Side-chain substitutions in a nanobody directed at a PTS EIIB domain

The surface that the nanobody covers is largely helical, with exposed hydrophobic side chains lying among polar and charged ones. It belongs to a PTS EIIB type-3 domain-containing protein from Gammaproteobacteria. All structures and outcomes described here are computed predictions, and none has been tested by experiment.

Target sequence: MIKILLISDTGISPQMLAQKMRDDAQARGIDVSIECRSVFDYRECAAEYDAALLAPQSRHHLRECQQSAAAAGKPLACIDPDLFWDLKSAAVLDLALSLLNNP

Starting nanobody: QWQLVESGGGLVQAGGSLRLSCTASGFTFSDYDMAWYRQTAGNEREWVAFIDTGGLTFYAKSVKGRFTISRDNAKNTVYLQMNSLKPEDTAVYYCATMGYDLELGRLQMYWGQGTPVTVSS

Backbone model:
Amino acid sequence: MIKILLISDTGISPQMLAQKMRDDAQARGIDVSIECRSVFDYRECAAEYDAALLAPQSRHHLRECQQSAAAAGKPLACIDPDLFWDLKSAAVLDLALSLLNNP
Amino acid sequence: QWQLVESGGGLVQAGGSLRLSCTASGFTFSDYDMAWYRQTAGNEREWVAFIDTGGLTFYAKSVKGRFTISRDNAKNTVYLQMNSLKPEDTAVYYCATMGYDLELGRLQMYWGQGTPVTVSS
């Protein structure tokens, strides 16, 4: 099972996107888990996930998250604001899966 | 019952300005992030702007620098100031929020009925 992390500081928008991503993965028959965690937790949990996506409202933490991802040997990308708030969950899921191909 | 009511839409010449308002009721407005979306005929709704509970703002690339989202928690109102309007900004504008629906047991988008904006050449 592929483990994807969605990183954000606050708000319920990341959880709505994650729920739609789970629904898309189930409809496509892809075996993934998608969890939401705080930016402040990421350093300690980065190694538990195959890939991470940073929410745009937390993009000022990008360099810190990149350092944690590199230390864990894991890929990370920031989600485009248009994709995030349009809830383009299929495109965001594809972004996460593409990171696994290009570590 | 959560309600969002948009107002301020209308017809305006390209290069003009409009200010949209959205008044909320039925929930603790200051606890919720707010957003504006728009929809042209035959297309999906697209995100325009977002404001969190602390006043931090984000904008779609197509409107950044021209539109400003703001909120007044005392009036339960979110605003969209639209400047330098273009014909491609013609759409029905919706305000929105996300909340947990206890009956459905999941997160839900809540929408107003929309306010139409037409920008003529």

Residues are numbered sequentially along each chain, without an antibody numbering scheme. In the starting model, the binder's Tyr37, Trp47, Phe50 and Phe58 gather around target Trp85, while Met98 and Leu107 of its third complementarity-determining region (CDR3) cover target Ile12 and Met16. Each mutant is made from, and compared with, the best design so far, called the working design.

1. M98F, in CDR3, is predicted to improve binding to the target. Met98 lies against target Ile12, Ser13, Met16 and Leu87, and phenylalanine keeps all but Leu87. Binder Tyr32 now reaches target Ile12, and target Gln19 gains packing from binder Arg106 and a hydrogen bond with the backbone of binder Leu107. The ring may help by reseating the loop. M98F is carried forward.

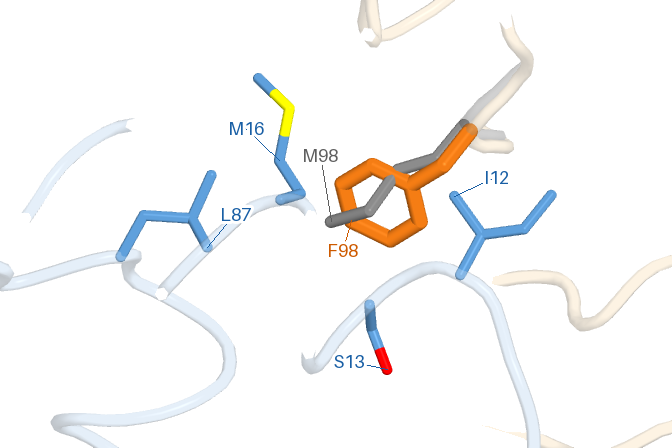
M98F beside target Ile12, Ser13, Met16 and Leu87, with the old side chain in gray, the new one in orange and target residues in blue. Here and below, any dashes link polar atoms that lie close in one sampled model; the discussion ignores those that don't recur across predictions.

2. In the G99N mutant, predicted binding is far weaker than in the working design. Gly99, in CDR3, has no stable contact with the target, and the mutant cannot be placed reliably, so contacts offer no explanation. The loop may need glycine's small size or backbone freedom.

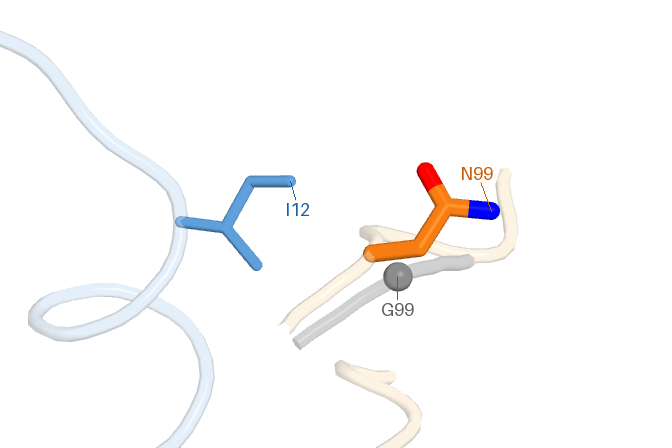
G99N near target Ile12, with the mutant laid onto the earlier design's pose.

3. F58Y, in CDR2, renders the nanobody a weaker binder in the model. Phe58 rests on target Gln57 and Trp85. Tyrosine stays against Gln57 and hydrogen-bonds to its backbone but leaves Trp85, suggesting that the polar bond does not repay the lost aromatic packing.

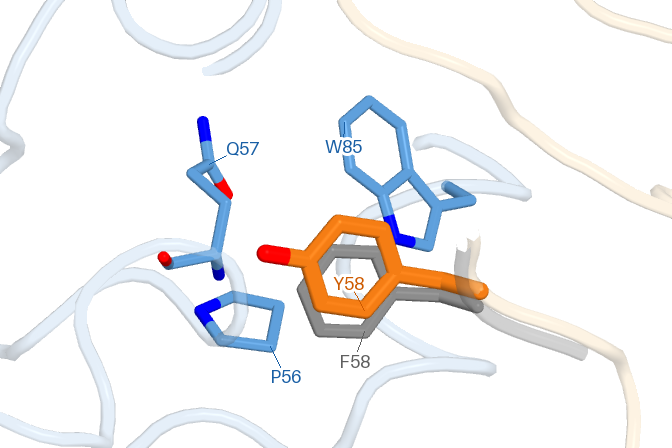
F58Y with target Pro56, Gln57 and Trp85.

4. The F58D mutant is predicted to bind the target far worse. The ring that meets target Gln57 and Trp85 is gone, and no dependable binding geometry emerges. A short, charged side chain is presumably a poor partner for the indole of Trp85.

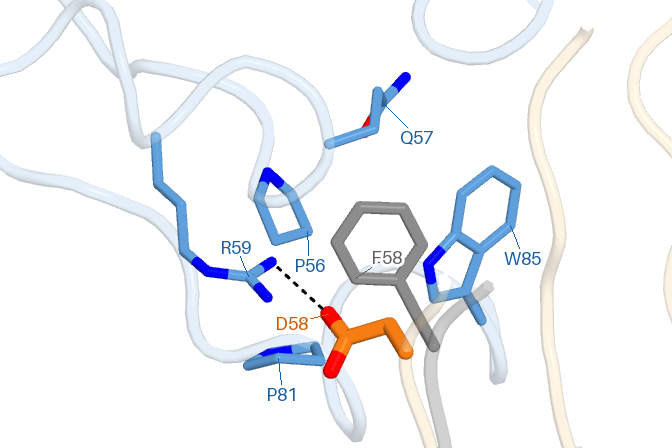
F58D with target Pro56, Gln57, Arg59, Pro81 and Trp85.

5. With M109F, in CDR3, the modelled complex is likely looser than with the working design. Both side chains contact target Leu87, but binder Phe98 loses target Ile12 in the mutant. A second rigid ring may displace the first where flexible methionine accommodates it.

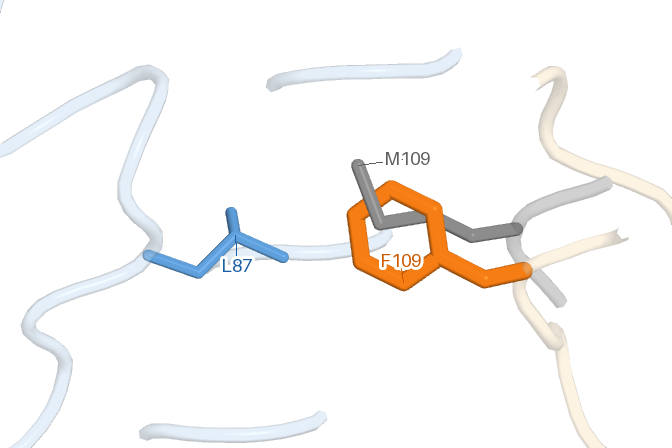
M109F beside target Leu87.

6. L107V appears to have essentially no effect on predicted binding. Valine retains leucine's packing against target Ile12, Gln15 and Met16, which may be what matters here. The backbone hydrogen bond to target Gln19 disappears, as does a salt bridge from binder Glu44 to target Lys88, while binder Phe98 gains target Trp85. Leu107 is retained.

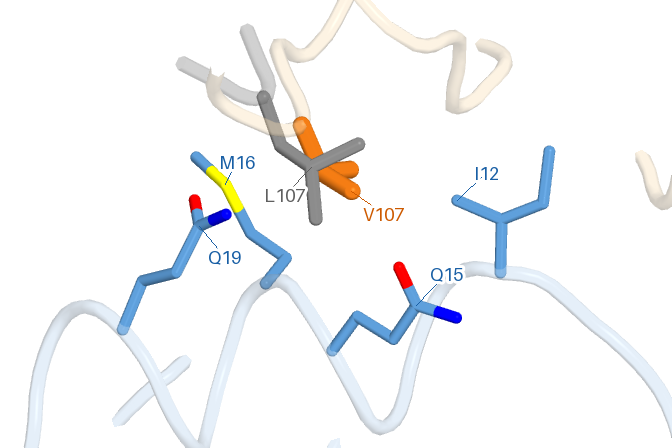
L107V with target Ile12, Gln15, Met16 and Gln19.

7. In the F98V mutant, computed binding is about as strong as in the working design. Valine gives up target Ser13 but still covers Ile12 and Met16, so this hydrophobic patch seems not to require an aromatic partner. The working design keeps Phe98.

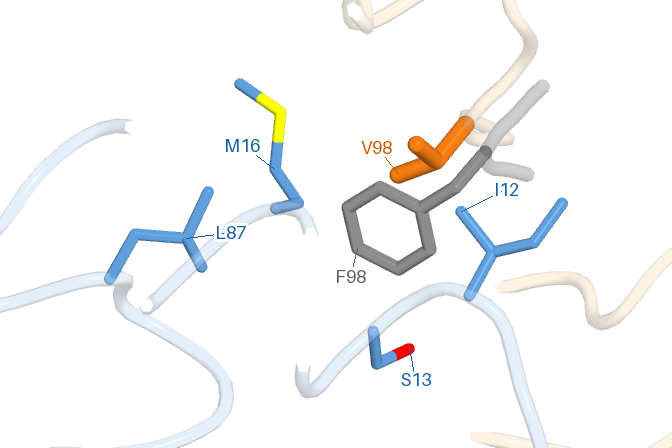
F98V with target Ile12, Ser13, Met16 and Leu87.

8. F50V, in CDR2, raises the nanobody's predicted affinity. Valine contacts target Trp85, as phenylalanine does. In the binder's framework, Trp47 gains a hydrogen bond to target Asp82, and Lys61 loses its salt bridge to target Asp80. The smaller side chain may let its neighbours settle better around Trp85. The working design becomes M98F+F50V.

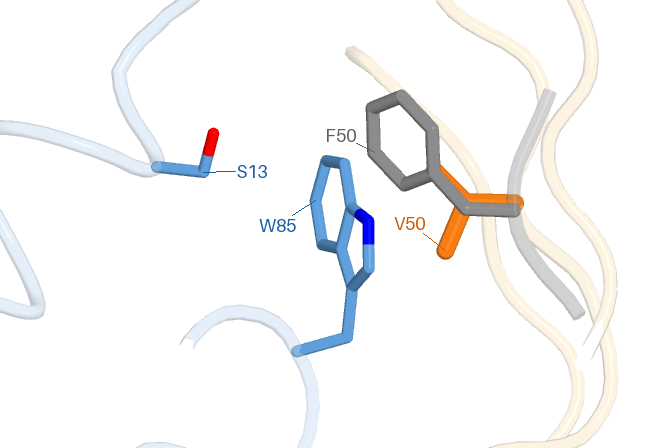
F50V with target Ser13 and Trp85.

9. The R106Y mutant is expected to bind far worse. Arg106, in CDR3, lies along target Gln19 and forms a salt bridge with Asp23, whereas uncharged tyrosine only grazes Gln19. Binder Glu44 also parts from target Lys88, and binder Trp47 loses its hydrogen bond to target Asp82 and its packing on Asp86. New contacts from binder Phe58 and Phe98, to target Pro56 and Trp85 respectively, apparently do not compensate.

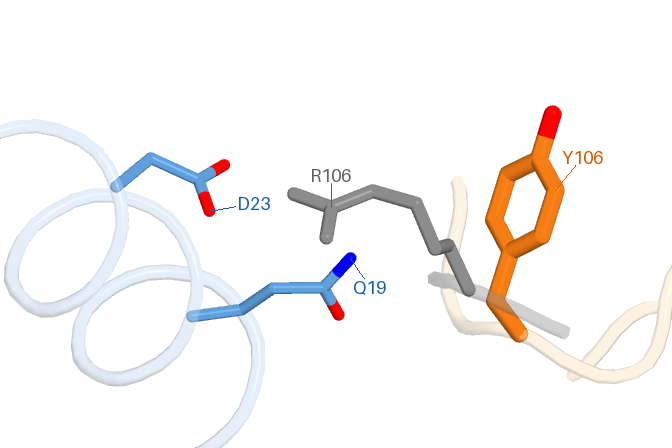
R106Y with target Gln19 and Asp23.

10. The complex bearing L56S, in CDR2, is predicted to be tighter than that of the working design. Leucine only brushes target Gln57 and serine makes no lasting contact, so the contacts do not explain the gain. A small polar residue may simply suit the rim of the interface. L56S joins the working design.

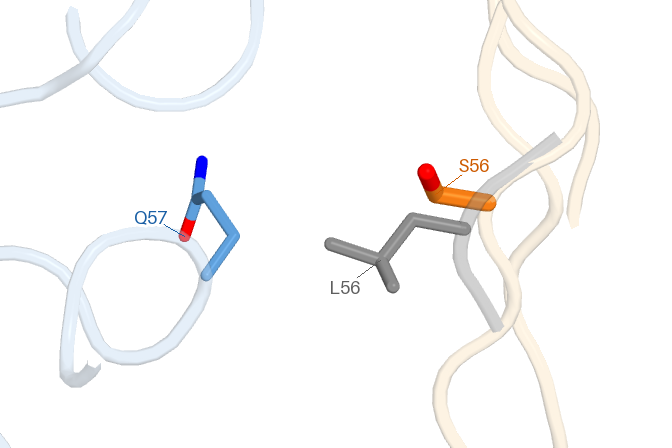
L56S beside target Gln57.

11. L107G appears to impair binding in the model. Leucine packs against target Ile12, Gln15 and Met16 and hydrogen-bonds through its backbone to Gln19, while glycine merely skims Ile12 and Met16. Binder Arg106 loses target Gln19 and Asp23, binder Phe98 shifts from target Leu87 to Trp85, and binder Met109 gains target Met16. Since valine is tolerated, a hydrophobic side chain here probably anchors the loop.

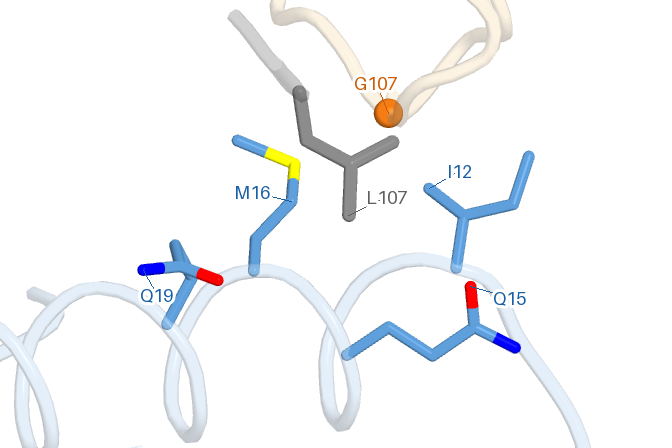
L107G with target Ile12, Gln15, Met16 and Gln19.

12. In the R106T mutant, the predicted association is far weaker than in the working design. Threonine, short and neutral, holds neither Gln19 nor Asp23 of the target. Binder Leu107 also loses target Ile12 and its backbone bond to Gln19, and binder Phe98 and Met109 shift as in L107G. Positions 106 and 107 of the binder seem to support each other.

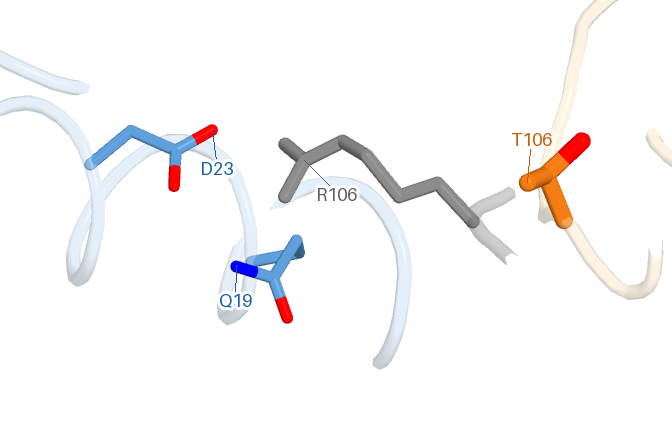
R106T with target Gln19 and Asp23.

13. V50M renders the nanobody a far weaker binder in the prediction. Methionine still meets target Trp85, but the hydrogen bond from binder Trp47 to target Asp82 and the salt bridge from binder Glu44 to target Lys88 are lost. Phenylalanine also fares worse than valine, which suggests that this space suits a compact side chain.

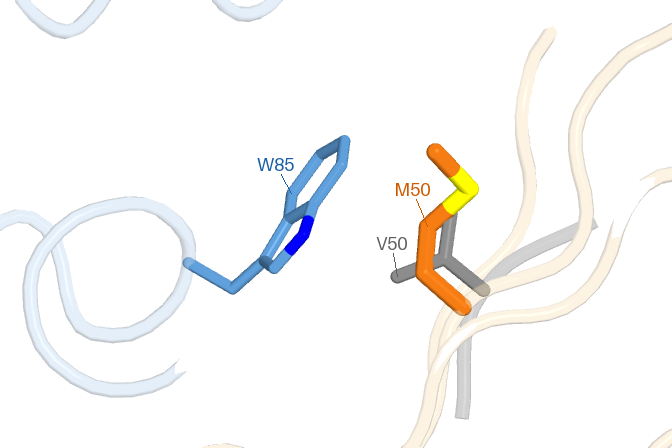
V50M beside target Trp85.

14. The F58L mutant is computed to bind far worse. Leucine keeps target Gln57 but exchanges Trp85 for Pro56, and binder Trp47 loses its hydrogen bond to target Asp82. Binder Phe98 picks up Trp85 without rescuing the result. As with tyrosine, losing the contact between binder position 58 and target Trp85 is a plausible cause.

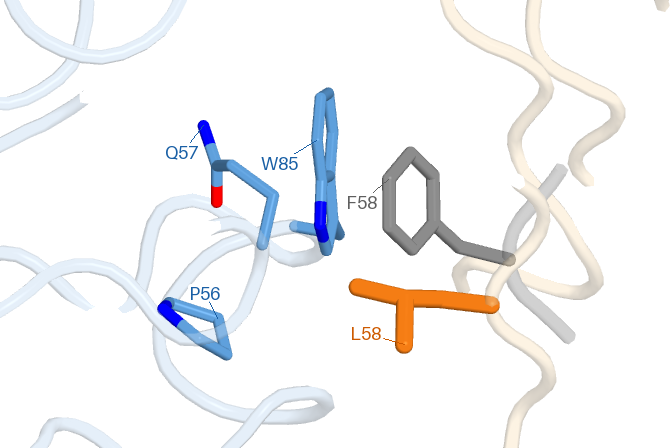
F58L with target Pro56, Gln57 and Trp85.

15. With L102P, in CDR3, the modelled complex is likely looser than with the working design. Neither residue consistently touches the target, leaving the loss unexplained by contacts. Proline may restrict the loop's backbone unfavourably.

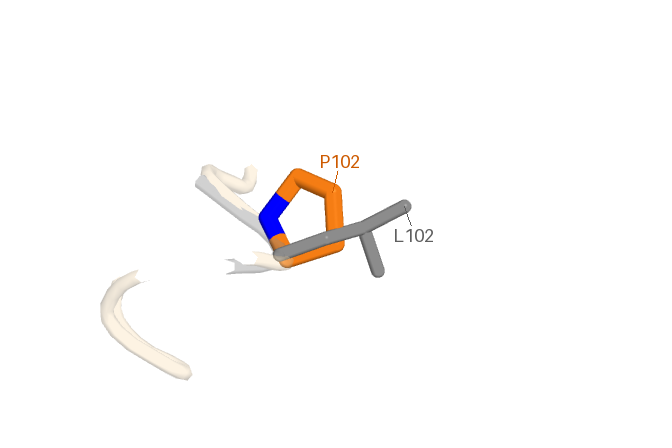
L102P, with no target residue close enough to be drawn.

16. R106S is predicted to impair binding severely. Serine keeps neither of arginine's contacts with target Gln19 and Asp23, and binder Leu107 loses its backbone bond to Gln19. Binder Phe98 and Met109 both leave target Leu87, for Trp85 and Met16 respectively. A small hydroxyl side chain again seems unable to replace arginine's reach and charge.

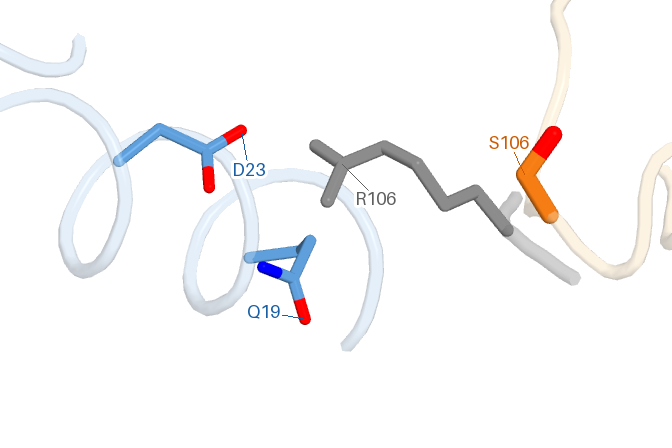
R106S with target Gln19 and Asp23.

17. In the R106Y mutant, now made with Ser56 present, predicted binding is far weaker than in the working design. This time tyrosine does pack against target Gln19, and the only contact lost elsewhere is between binder Phe98 and target Leu87. The salt bridge to target Asp23, absent with every replacement of arginine, is thus the likeliest common cause.

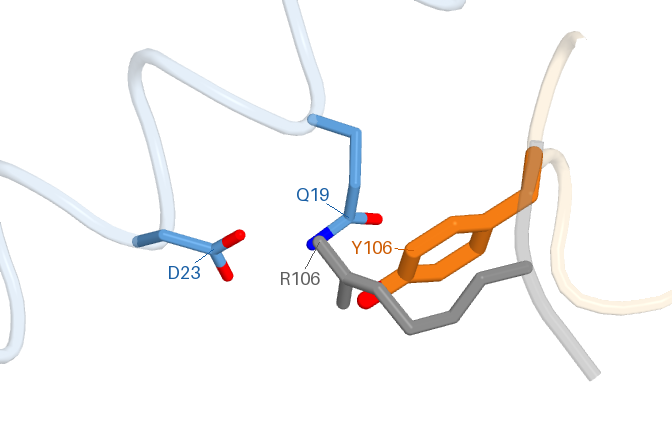
R106Y beside target Gln19 and Asp23.

18. F98M, which restores the starting residue, renders the nanobody a stronger binder in the model. Methionine contacts target Ser13, Met16 and Leu87, just as phenylalanine does in this background, and binder Met109 gains target Met16. A flexible chain may leave Met109 more room. Because the opposite substitution is favoured in the first mutant, the preference may depend on the intervening substitutions or reflect variation among predictions. Met98 is carried forward.

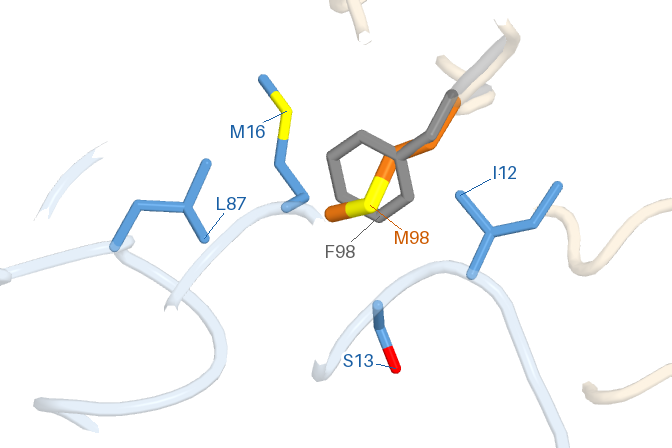
F98M with target Ile12, Ser13, Met16 and Leu87.

The best design of the series differs from the starting nanobody by F50V+L56S, and is predicted to bind far better than it.

Final nanobody: QWQLVESGGGLVQAGGSLRLSCTASGFTFSDYDMAWYRQTAGNEREWVAVIDTGGSTFYAKSVKGRFTISRDNAKNTVYLQMNSLKPEDTAVYYCATMGYDLELGRLQMYWGQGTPVTVSS

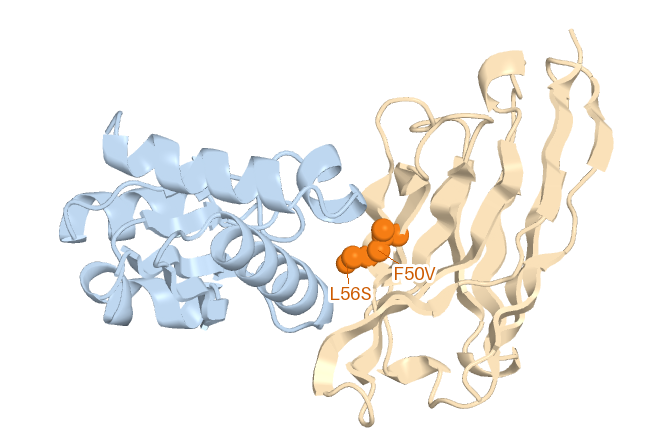
The whole final complex, with the target in pale blue, the binder in pale orange and the side chains changed by F50V+L56S as orange spheres.

The predictions favour a binder that covers two hydrophobic patches on this target, as the confidently modelled final interface does. Around target Trp85, they prefer phenylalanine at binder position 58 and compact valine at 50. The binder's framework completes this patch, although it is not varied here: Tyr37 hydrogen-bonds to the backbone of target Trp85, Trp47 lies across target Pro81, Asp82, Trp85 and Asp86, and Glu44 pairs with target Lys88. At the rim, serine is preferred to leucine at binder position 56.

Over target Ile12, Met16 and Leu87, the predictions favour nonpolar side chains in CDR3, assisted by binder Tyr32. Leucine or valine serves at 107, and methionine at 109. Position 98 accepts several hydrophobic residues, with methionine preferred in the final background. Beside this patch, binder position 106 calls for arginine, whose positive charge reaches target Asp23. The choices predicted to weaken binding are tyrosine, threonine or serine at 106; tyrosine, leucine or aspartate at 58; long or bulky residues at 50; glycine at 107; phenylalanine at 109; and substitutions such as G99N and L102P that may alter the CDR3 backbone.